Side-chain changes in a nanobody designed against a Catenovulum UPF0033 protein

The target is a UPF0033 domain-containing protein from Catenovulum, possibly one domain of it, with the sequence MEIDQFIDAVGLACPMPILKFKQNTKTLATGSIVKVTTSDPDSVNDFNAYSKHKGYRIIDRSVGSNLFEFIIQI

The starting binder is a nanobody with the sequence EVQLLESGGGLVQAGDSLRLSCAASGRTFDILVMGWFRQAPGKEREFVAAITVATGSTYYADSVKGRFTISRDNAKNTVYLQMNSLKPEDTAIYYCAAIGADGDKDGDLEAQFDYWGQGTQVTVSS

This is the structural model for those sequences.
């Protein structure tokens, strides 16, 4: 699986990770694969809710102590 | 479209508390973030606080942390700004604003806000 864009949102407090994701994905083609890294645990719920609203598919999710990764197809 | 209507502004004394309300109407299902900005006379408008509507995550400007609390009532499509320990420096027009999940605005945080209320005046006298 090839990642079309990486978004680093580590160190950002919610809602900033989801806003950075929204801004950085505006120009990507439908179907693009985006990997997002965050450190705020609230981002898990934010990305779940946003992806559901937009109809994006969360392909994979990785949850560590202070590191969260999402692979999302837009 | 989304329409935003602020209420609760007024004249108070330093040290007082005040609660602002912002009611959203229209395509409220599209709202991702709601927040507050303020503009004092002769100054640029500045960010105050924001809340993610779906999850309740909050974010504050450093100048108001510990004194102001943003909260929401999703059943009423309303957000609140509880302002405690008010200072004369908090005197401003307070604007409710919202980011739509389907919005395409770009730039810094303020530039991303799609919808704006007309503002409510808060005056803090010493």
């Amino acid at each position: 699986m090839e990642i079309d864009q990486f978004i680093d949102a580590v160190g950002l407090a919610c809602p900033m990770p989801i806003l950075k994701f929204k801004q950085n994905t505006k120009t990507l083609a439908t179907g693009s694969i985006v990997k997002v890294t965050t450190s705020d645990p609230d981002s898990v719920n934010d990305f779940n809710a946003y992806s559901k609203h937009k109809g994006y598919r969360i392909i994979d999710r990785s949850v560590g102590s202070n590191l969260f990764e999402f692979i999302i197809q837009i | 479209e989304v329409q935003l209507l602020e209420s609760g502004g007024g004249l108070v004394q330093a040290g007082d508390s005040l609660r602002l309300s912002c009611a959203a109407s229209g395509r409220t299902f599209d709202i991702l973030v709601m927040g507050w900005f303020r503009q004092a006379p002769g100054k640029e408008r500045e960010f105050v606080a924001a809340i993610t509507v779906a999850t309740g995550s909050t974010y504050y400007a450093d100048s108001v942390k510990g004194r102001f609390t943003i909260s929401r009532d999703n059943a009423k499509n309303t957000v609140y700004l509880q302002m405690n320990s008010l200072k004369p420096e908090d005197t401003a027009i307070y604007y409710c604003a919202a980011i739509g999940a389907d919005g395409d605005k770009d730039g810094d945080l303020e530039a991303q806000f799609d919808y704006w209320g007309q503002g409510t005046q808060v005056t803090v006298s010493s």

The site comprises the target's A13–P15 loop, the helical stretch from M16 to K26, and a second helical stretch from D42 to K54. All structures and outcomes are computed, with each effect resting on a model's assessment of the predicted interface and none on measurement. Numbering is sequential along each chain and follows no antibody scheme. Every change is in the binder, and each mutant is built on and compared with the best design so far.

The first mutant changes G to D at position 100 in CDR3, where the glycine only grazes target K22. This is expected to enhance affinity, and the change is kept. The aspartate also just grazes K22, so contacts do not explain the gain; a less flexible loop is one possibility.

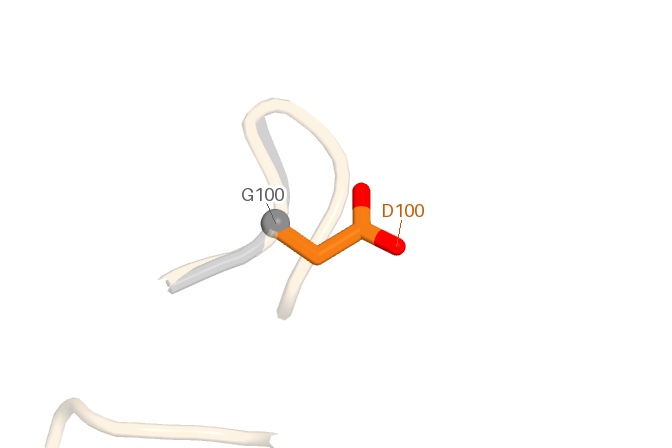
G to D at position 100, with the old side chain gray, the new one orange, and no target residue (blue in the close-ups) near enough to draw. Only one of the repeated predictions is pictured each time, with dashes for its possible hydrogen bonds; the discussion ignores those that don't recur across predictions.

Next come T to K at position 55, D to Y at 100 and D to W at 106. T55 rests against target N45 and hydrogen-bonds to D46, D100 grazes K22, and D106 bonds to Q23 and forms a salt bridge with K26. Predicted binding is weaker. The lysine retains only N45, the tryptophan merely lies against Q23, and binder S57 loses its bond to D46. These polar losses probably outweigh a new contact between binder A101 and target Y50.

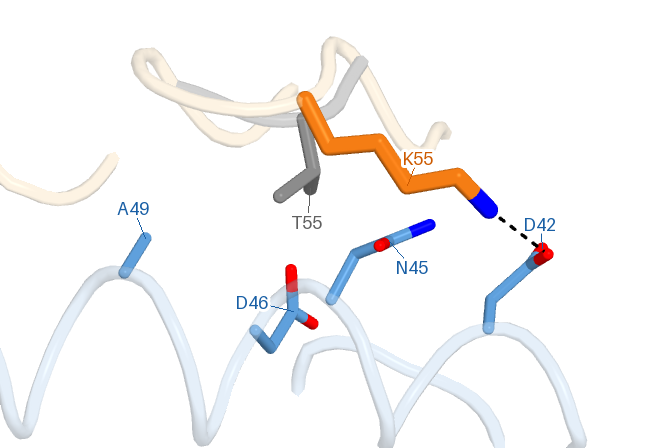
T to K at position 55, with target D42, N45, D46 and A49.

Another mutant combines V to S at position 33, S to W at 57 and T to I at 58. V33 sits against target P15, S57 hydrogen-bonds to D46, and T58 brushes C14. By the model, it is far less likely to bind. No reliable pose emerges, although tryptophan could plausibly crowd the space the serine occupies.

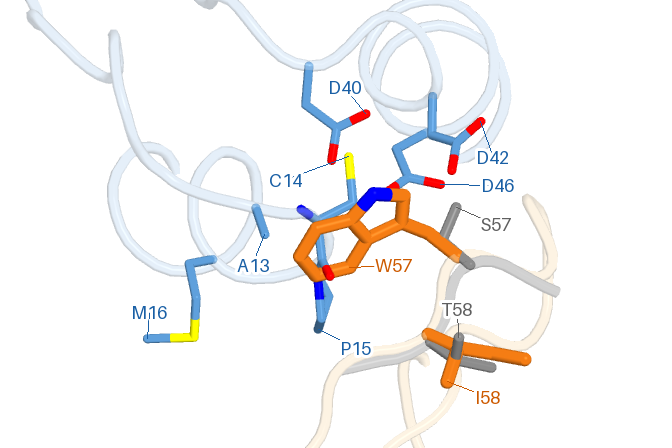
S to W at 57 and T to I at 58, laid onto the earlier design's pose, with target A13–M16, D40, D42 and D46.

T to N at position 58 is then tried with D to P at 104 and D to Y at 106. T58 brushes target C14, D104 lightly touches K22 and K26, and D106 bonds to Q23 and K26. Predicted affinity falls sharply. Tyrosine lies against Q23 and K26 without those bonds, and binder T55 packs less against target D46. Removing acids near target lysines may contribute, as may proline's constraint on the loop.

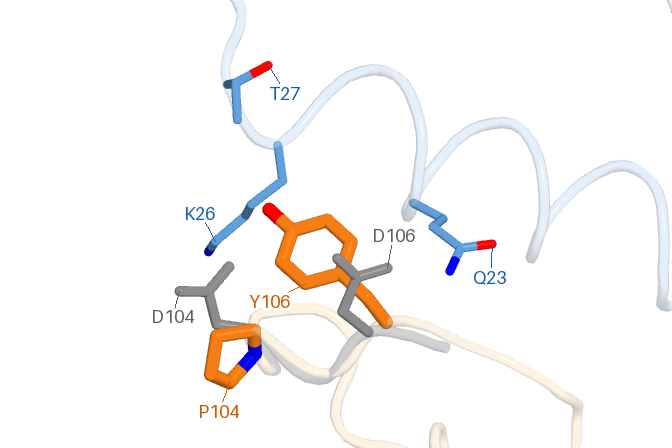
D to Y at 106 and D to P at 104, with target Q23, K26 and T27.

K to N at position 105 replaces a residue that scarcely reaches target K26. Predicted binding is essentially unchanged, and the lysine stays. The asparagine only skims K22 and K26, suggesting a peripheral position.

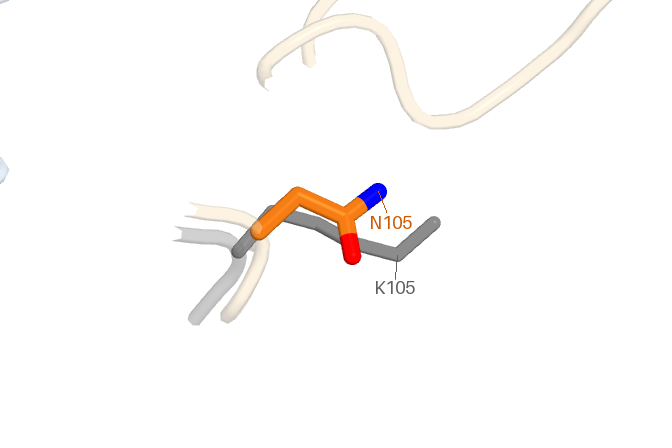
K to N at position 105, with no target residue near enough to draw.

The next changes are F to S at position 29, I to L at 99 and D to G at 100. F29 lies against target H53, I99 against L19, and D100 grazes K22. Together they are expected to reduce affinity greatly. Backbone hydrogen bonds form from 29 to H53 and from 100 to K22, and leucine reaches L19 and K22, but binder S57 and Y59 lose target D46 and A13, respectively. Undoing the earlier gain at 100 probably accounts for some of the loss.

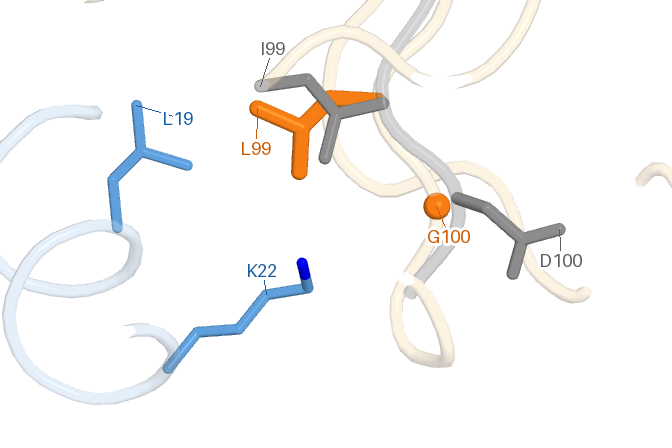
I to L at 99 and D to G at 100, with target L19 and K22.

D to E at position 114 alters a residue with no persistent target contact. The model finds binding about as likely as before, and the change is dropped. Glutamate also stays clear of the target, and a new backbone bond from binder A101 to target Y50 brings no evident benefit.

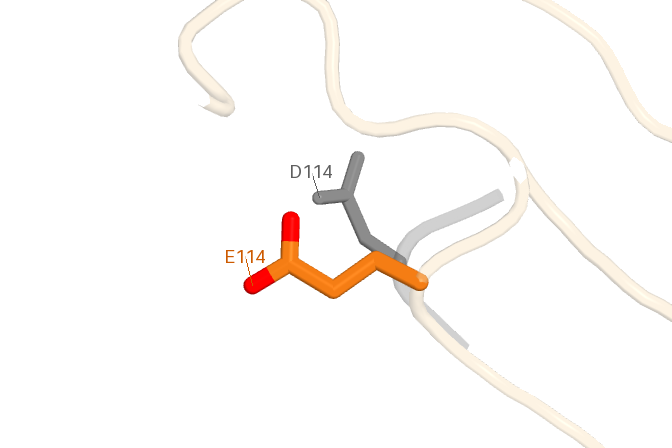
D to E at position 114, with no target residue near enough to draw.

S to V at position 57 is combined with I to V at 99 and G to S at 103. S57 bonds to target D46, I99 contacts L19, and the G103 backbone bonds to K22. Binding is predicted to be much weaker. V57 meets D42 but cannot replace the hydroxyl's bond, and the shorter V99 hardly reaches L19. These losses may outweigh new hydrogen bonds, including those from S103 to target K22 and binder Y59 to target D46.

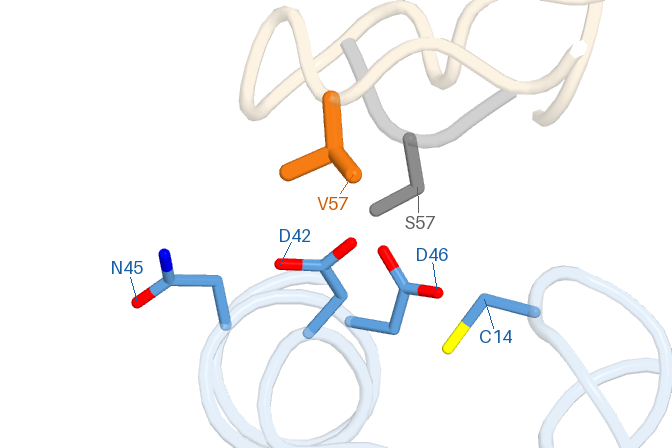
S to V at position 57, with target C14, D42, N45 and D46.

Y to K at position 59 removes a ring lying across target A13, P15 and M16. Expected affinity hardly moves, so tyrosine remains. Lysine still covers P15 and M16, suggesting that its long hydrocarbon stem can stand in for the ring.

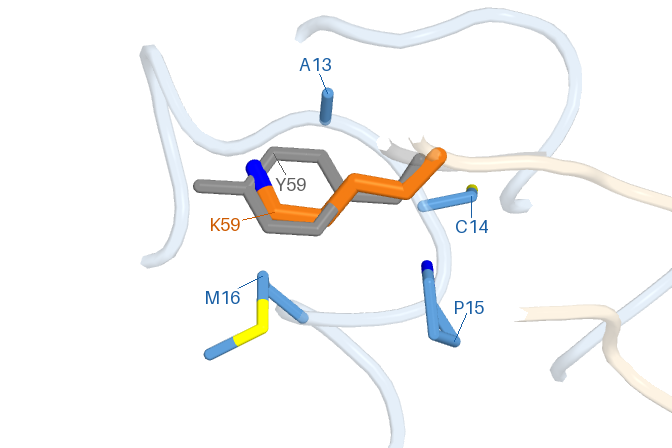
Y to K at position 59, with target A13, C14, P15 and M16.

A further mutant carries I to N at position 99, G to E at 103 and L to M at 109, where the old residues engage target L19, K22 and M16, respectively. Binding becomes far less likely, by the model. The complex cannot be placed with confidence; a polar amide facing L19 is one untested explanation.

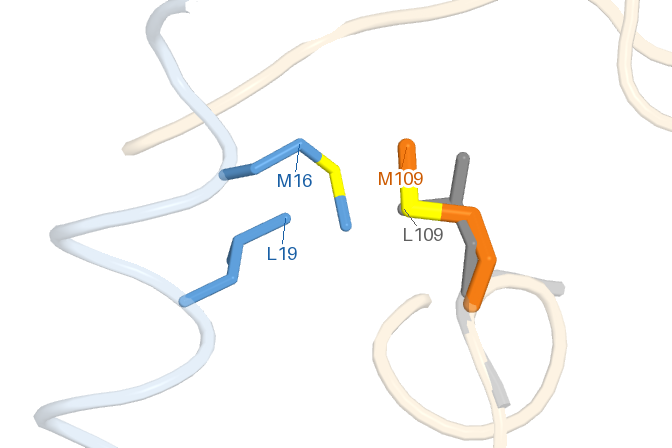
L to M at position 109, with target M16 and L19.

L to Q at position 109 is tested alone, replacing the leucine that rests on target M16. A large drop in affinity is predicted. Glutamine holds no lasting target contact, which suggests that this hydrophobic pairing matters.

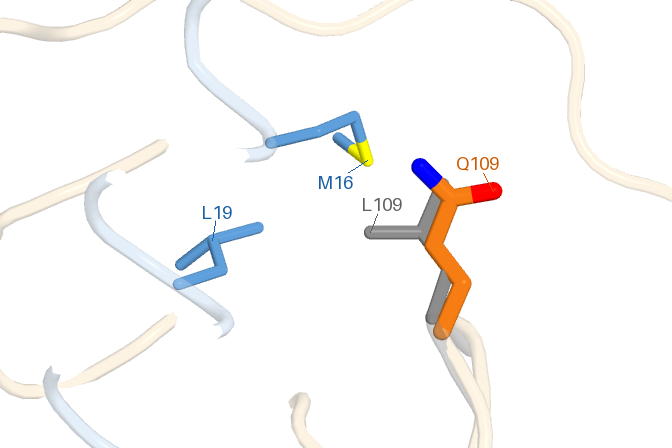
L to Q at position 109, with target M16 and L19.

F to D at position 29 removes the ring beside target H53. Predicted binding stays about level, and the change is not adopted. The aspartate barely reaches H53, but binder D30 now lies against it and may compensate.

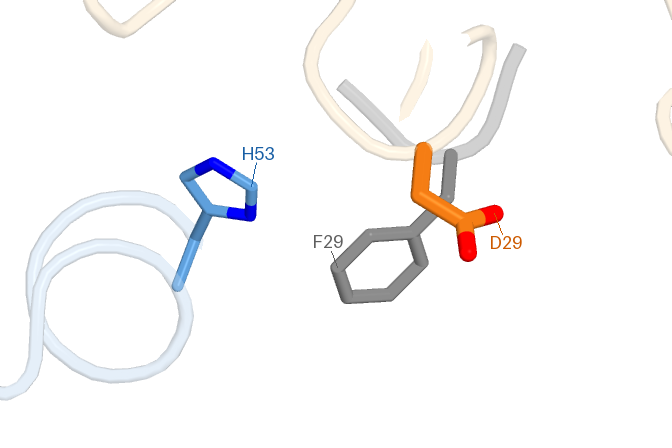
F to D at position 29, with target H53.

L to I at position 32 comes with Y to H at 59 and L to V at 109. L32 contacts target Y50, Y59 spans A13, P15 and M16, and L109 meets M16. This combination is expected to reduce affinity. I32 and V109 keep their partners, but histidine only skims the target loop, and binder G107 loses its backbone bond to target Q23. The shorter side chains may fit less snugly.

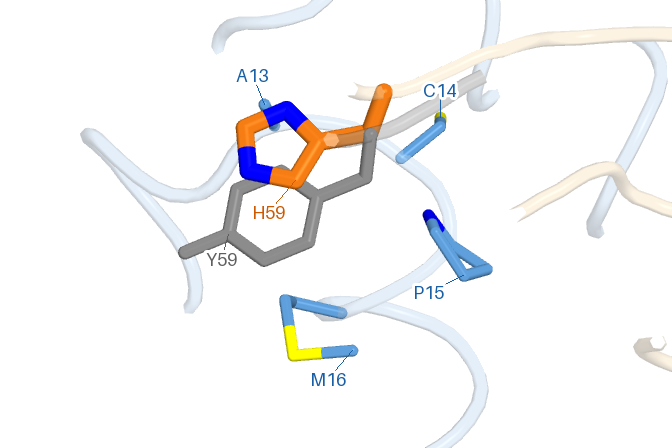
Y to H at position 59, with target A13, C14, P15 and M16.

The following mutant has T to R at position 58, Y to E at 59 and I to T at 99. T58 brushes target C14, Y59 covers A13, P15 and M16, and I99 contacts L19. Predicted binding weakens markedly. Glutamate scarcely touches the target loop, while threonine still meets L19 with less nonpolar surface. Poorer hydrophobic cover may be responsible, despite new contacts elsewhere.

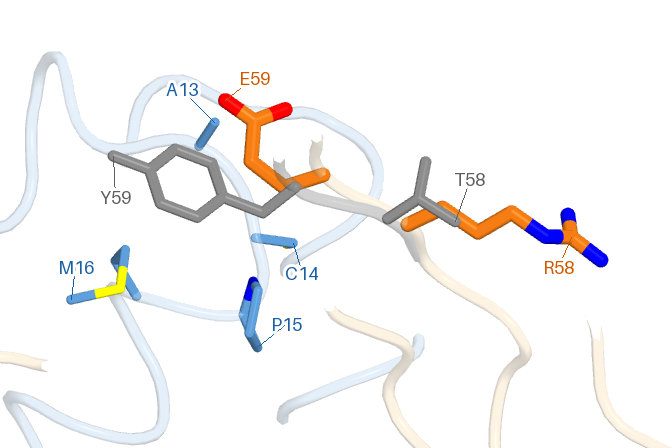
Y to E at 59 and T to R at 58, with target A13, C14, P15 and M16.

T to I at position 52 is joined by T to S at 58 and D to L at 100. T52 lies against target D46, while T58 and D100 graze C14 and K22. Predicted binding is stronger, and all three changes carry forward. Isoleucine reaches C14 and P15 as well as D46. Binder S57 and Y59 also gain target C14, and L32 gains I18, although V33 loosens from P15. Positions 58 and 100 remain marginal contacts, so better nonpolar packing around 52 is a plausible cause, though not an isolated one.

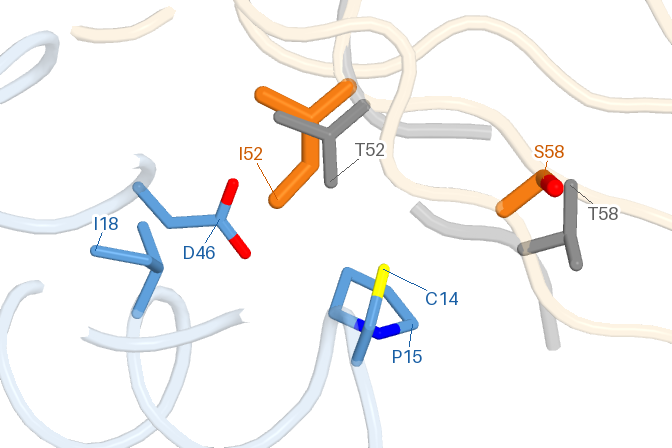
T to I at 52 and T to S at 58, with target C14, P15, I18 and D46.

V to T at position 33 alters a residue that now only brushes target P15. By the model, this mutant is much less likely to bind. Threonine skims P15 and L19, so contacts explain little, though its hydroxyl may suit these nonpolar surroundings poorly.

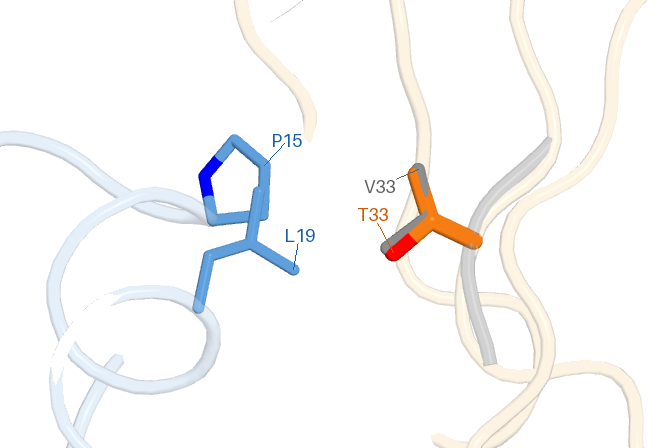
V to T at position 33, with target P15 and L19.

V to I at position 33 replaces the same valine at the edge of target P15. Expected affinity drops steeply. Isoleucine packs more fully against P15, but binder S57 loses contact with target D42. The added bulk may disturb the neighbouring fit, implying that size matters here alongside polarity.

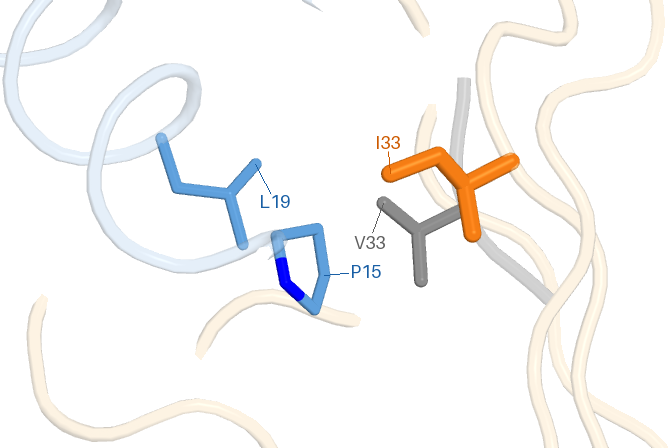
V to I at position 33, with target P15 and L19.

L to Y at position 32 is combined with V to T at 33 and T to S at 55. L32 contacts target I18 and Y50, V33 brushes P15, and T55 meets N45 and bonds to D46. Predicted binding is far weaker, and no dependable pose is found. Threonine at 33 is already costly alone, so the other changes cannot be judged.

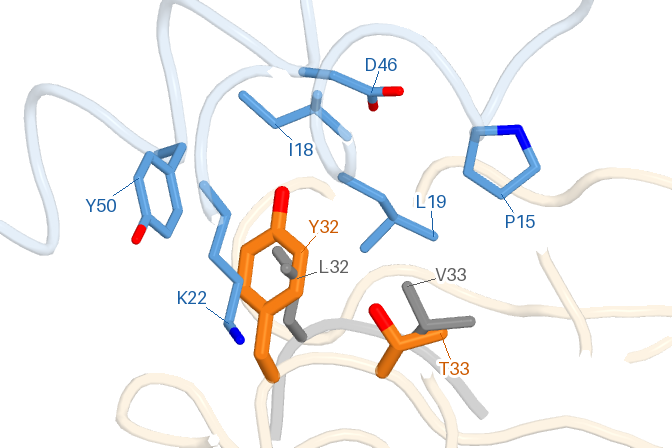
L to Y at 32 and V to T at 33, with target P15, I18, L19, K22, D46 and Y50.

T to D at position 55 replaces the threonine that rests on target N45 and hydrogen-bonds to D46. This is expected to reduce affinity severely. The aspartate bonds to N45 and touches A49, but sits close to the like-charged D46. Repulsion probably shifts the interface, since binder I52 loses target C14 and P15, and binder D30 loses its bond to target H53.

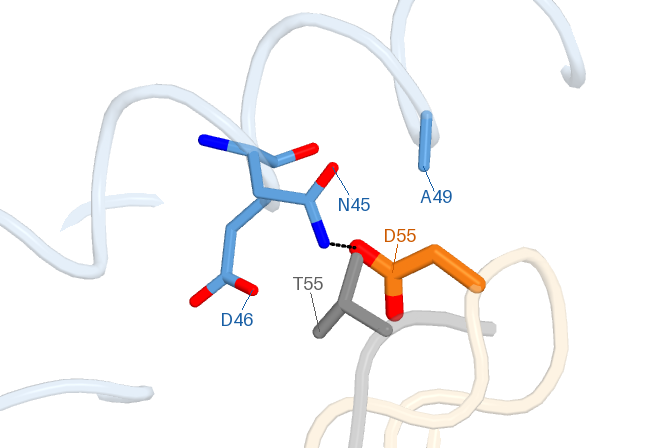
T to D at position 55, with target N45, D46 and A49.

The best design overall differs from the start by T to I at 52, T to S at 58 and G to L at 100. Its predicted binding is much stronger, with moderate confidence in the modelled interface. Its sequence is EVQLLESGGGLVQAGDSLRLSCAASGRTFDILVMGWFRQAPGKEREFVAAIIVATGSSYYADSVKGRFTISRDNAKNTVYLQMNSLKPEDTAIYYCAAILADGDKDGDLEAQFDYWGQGTQVTVSS

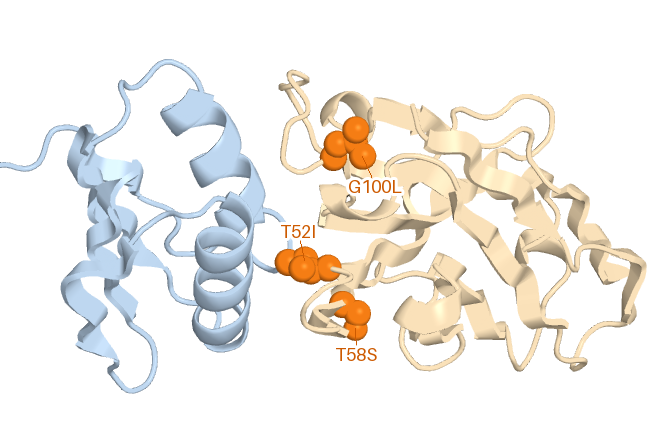
The final complex, with the target pale blue, the binder pale orange and side chains that differ from the start as orange spheres.

The predictions favor closely fitted hydrophobic cover for this target: binder I52 over target C14 and P15, L32 against I18 and Y50, I99 on L19, and L109 on M16. Of these, only 109 is tested alone. Position 33 favors valine over polar or larger replacements, while 59 accepts tyrosine or lysine. At 100, both aspartate and leucine appear in improved designs, so charge seems inessential.

Around this patch, the predictions favor small hydroxyl side chains at binder 55 and 57 facing target D46. They also retain binder D102 paired with target K54, D106 beside Q23, and CDR3 backbone bonds to K22, Q23 and K26. The changes to avoid are an acid at 55 beside D46, a polar residue at 109 and, more tentatively, aromatics at 106. Additional contacts alone do not ensure stronger predicted binding.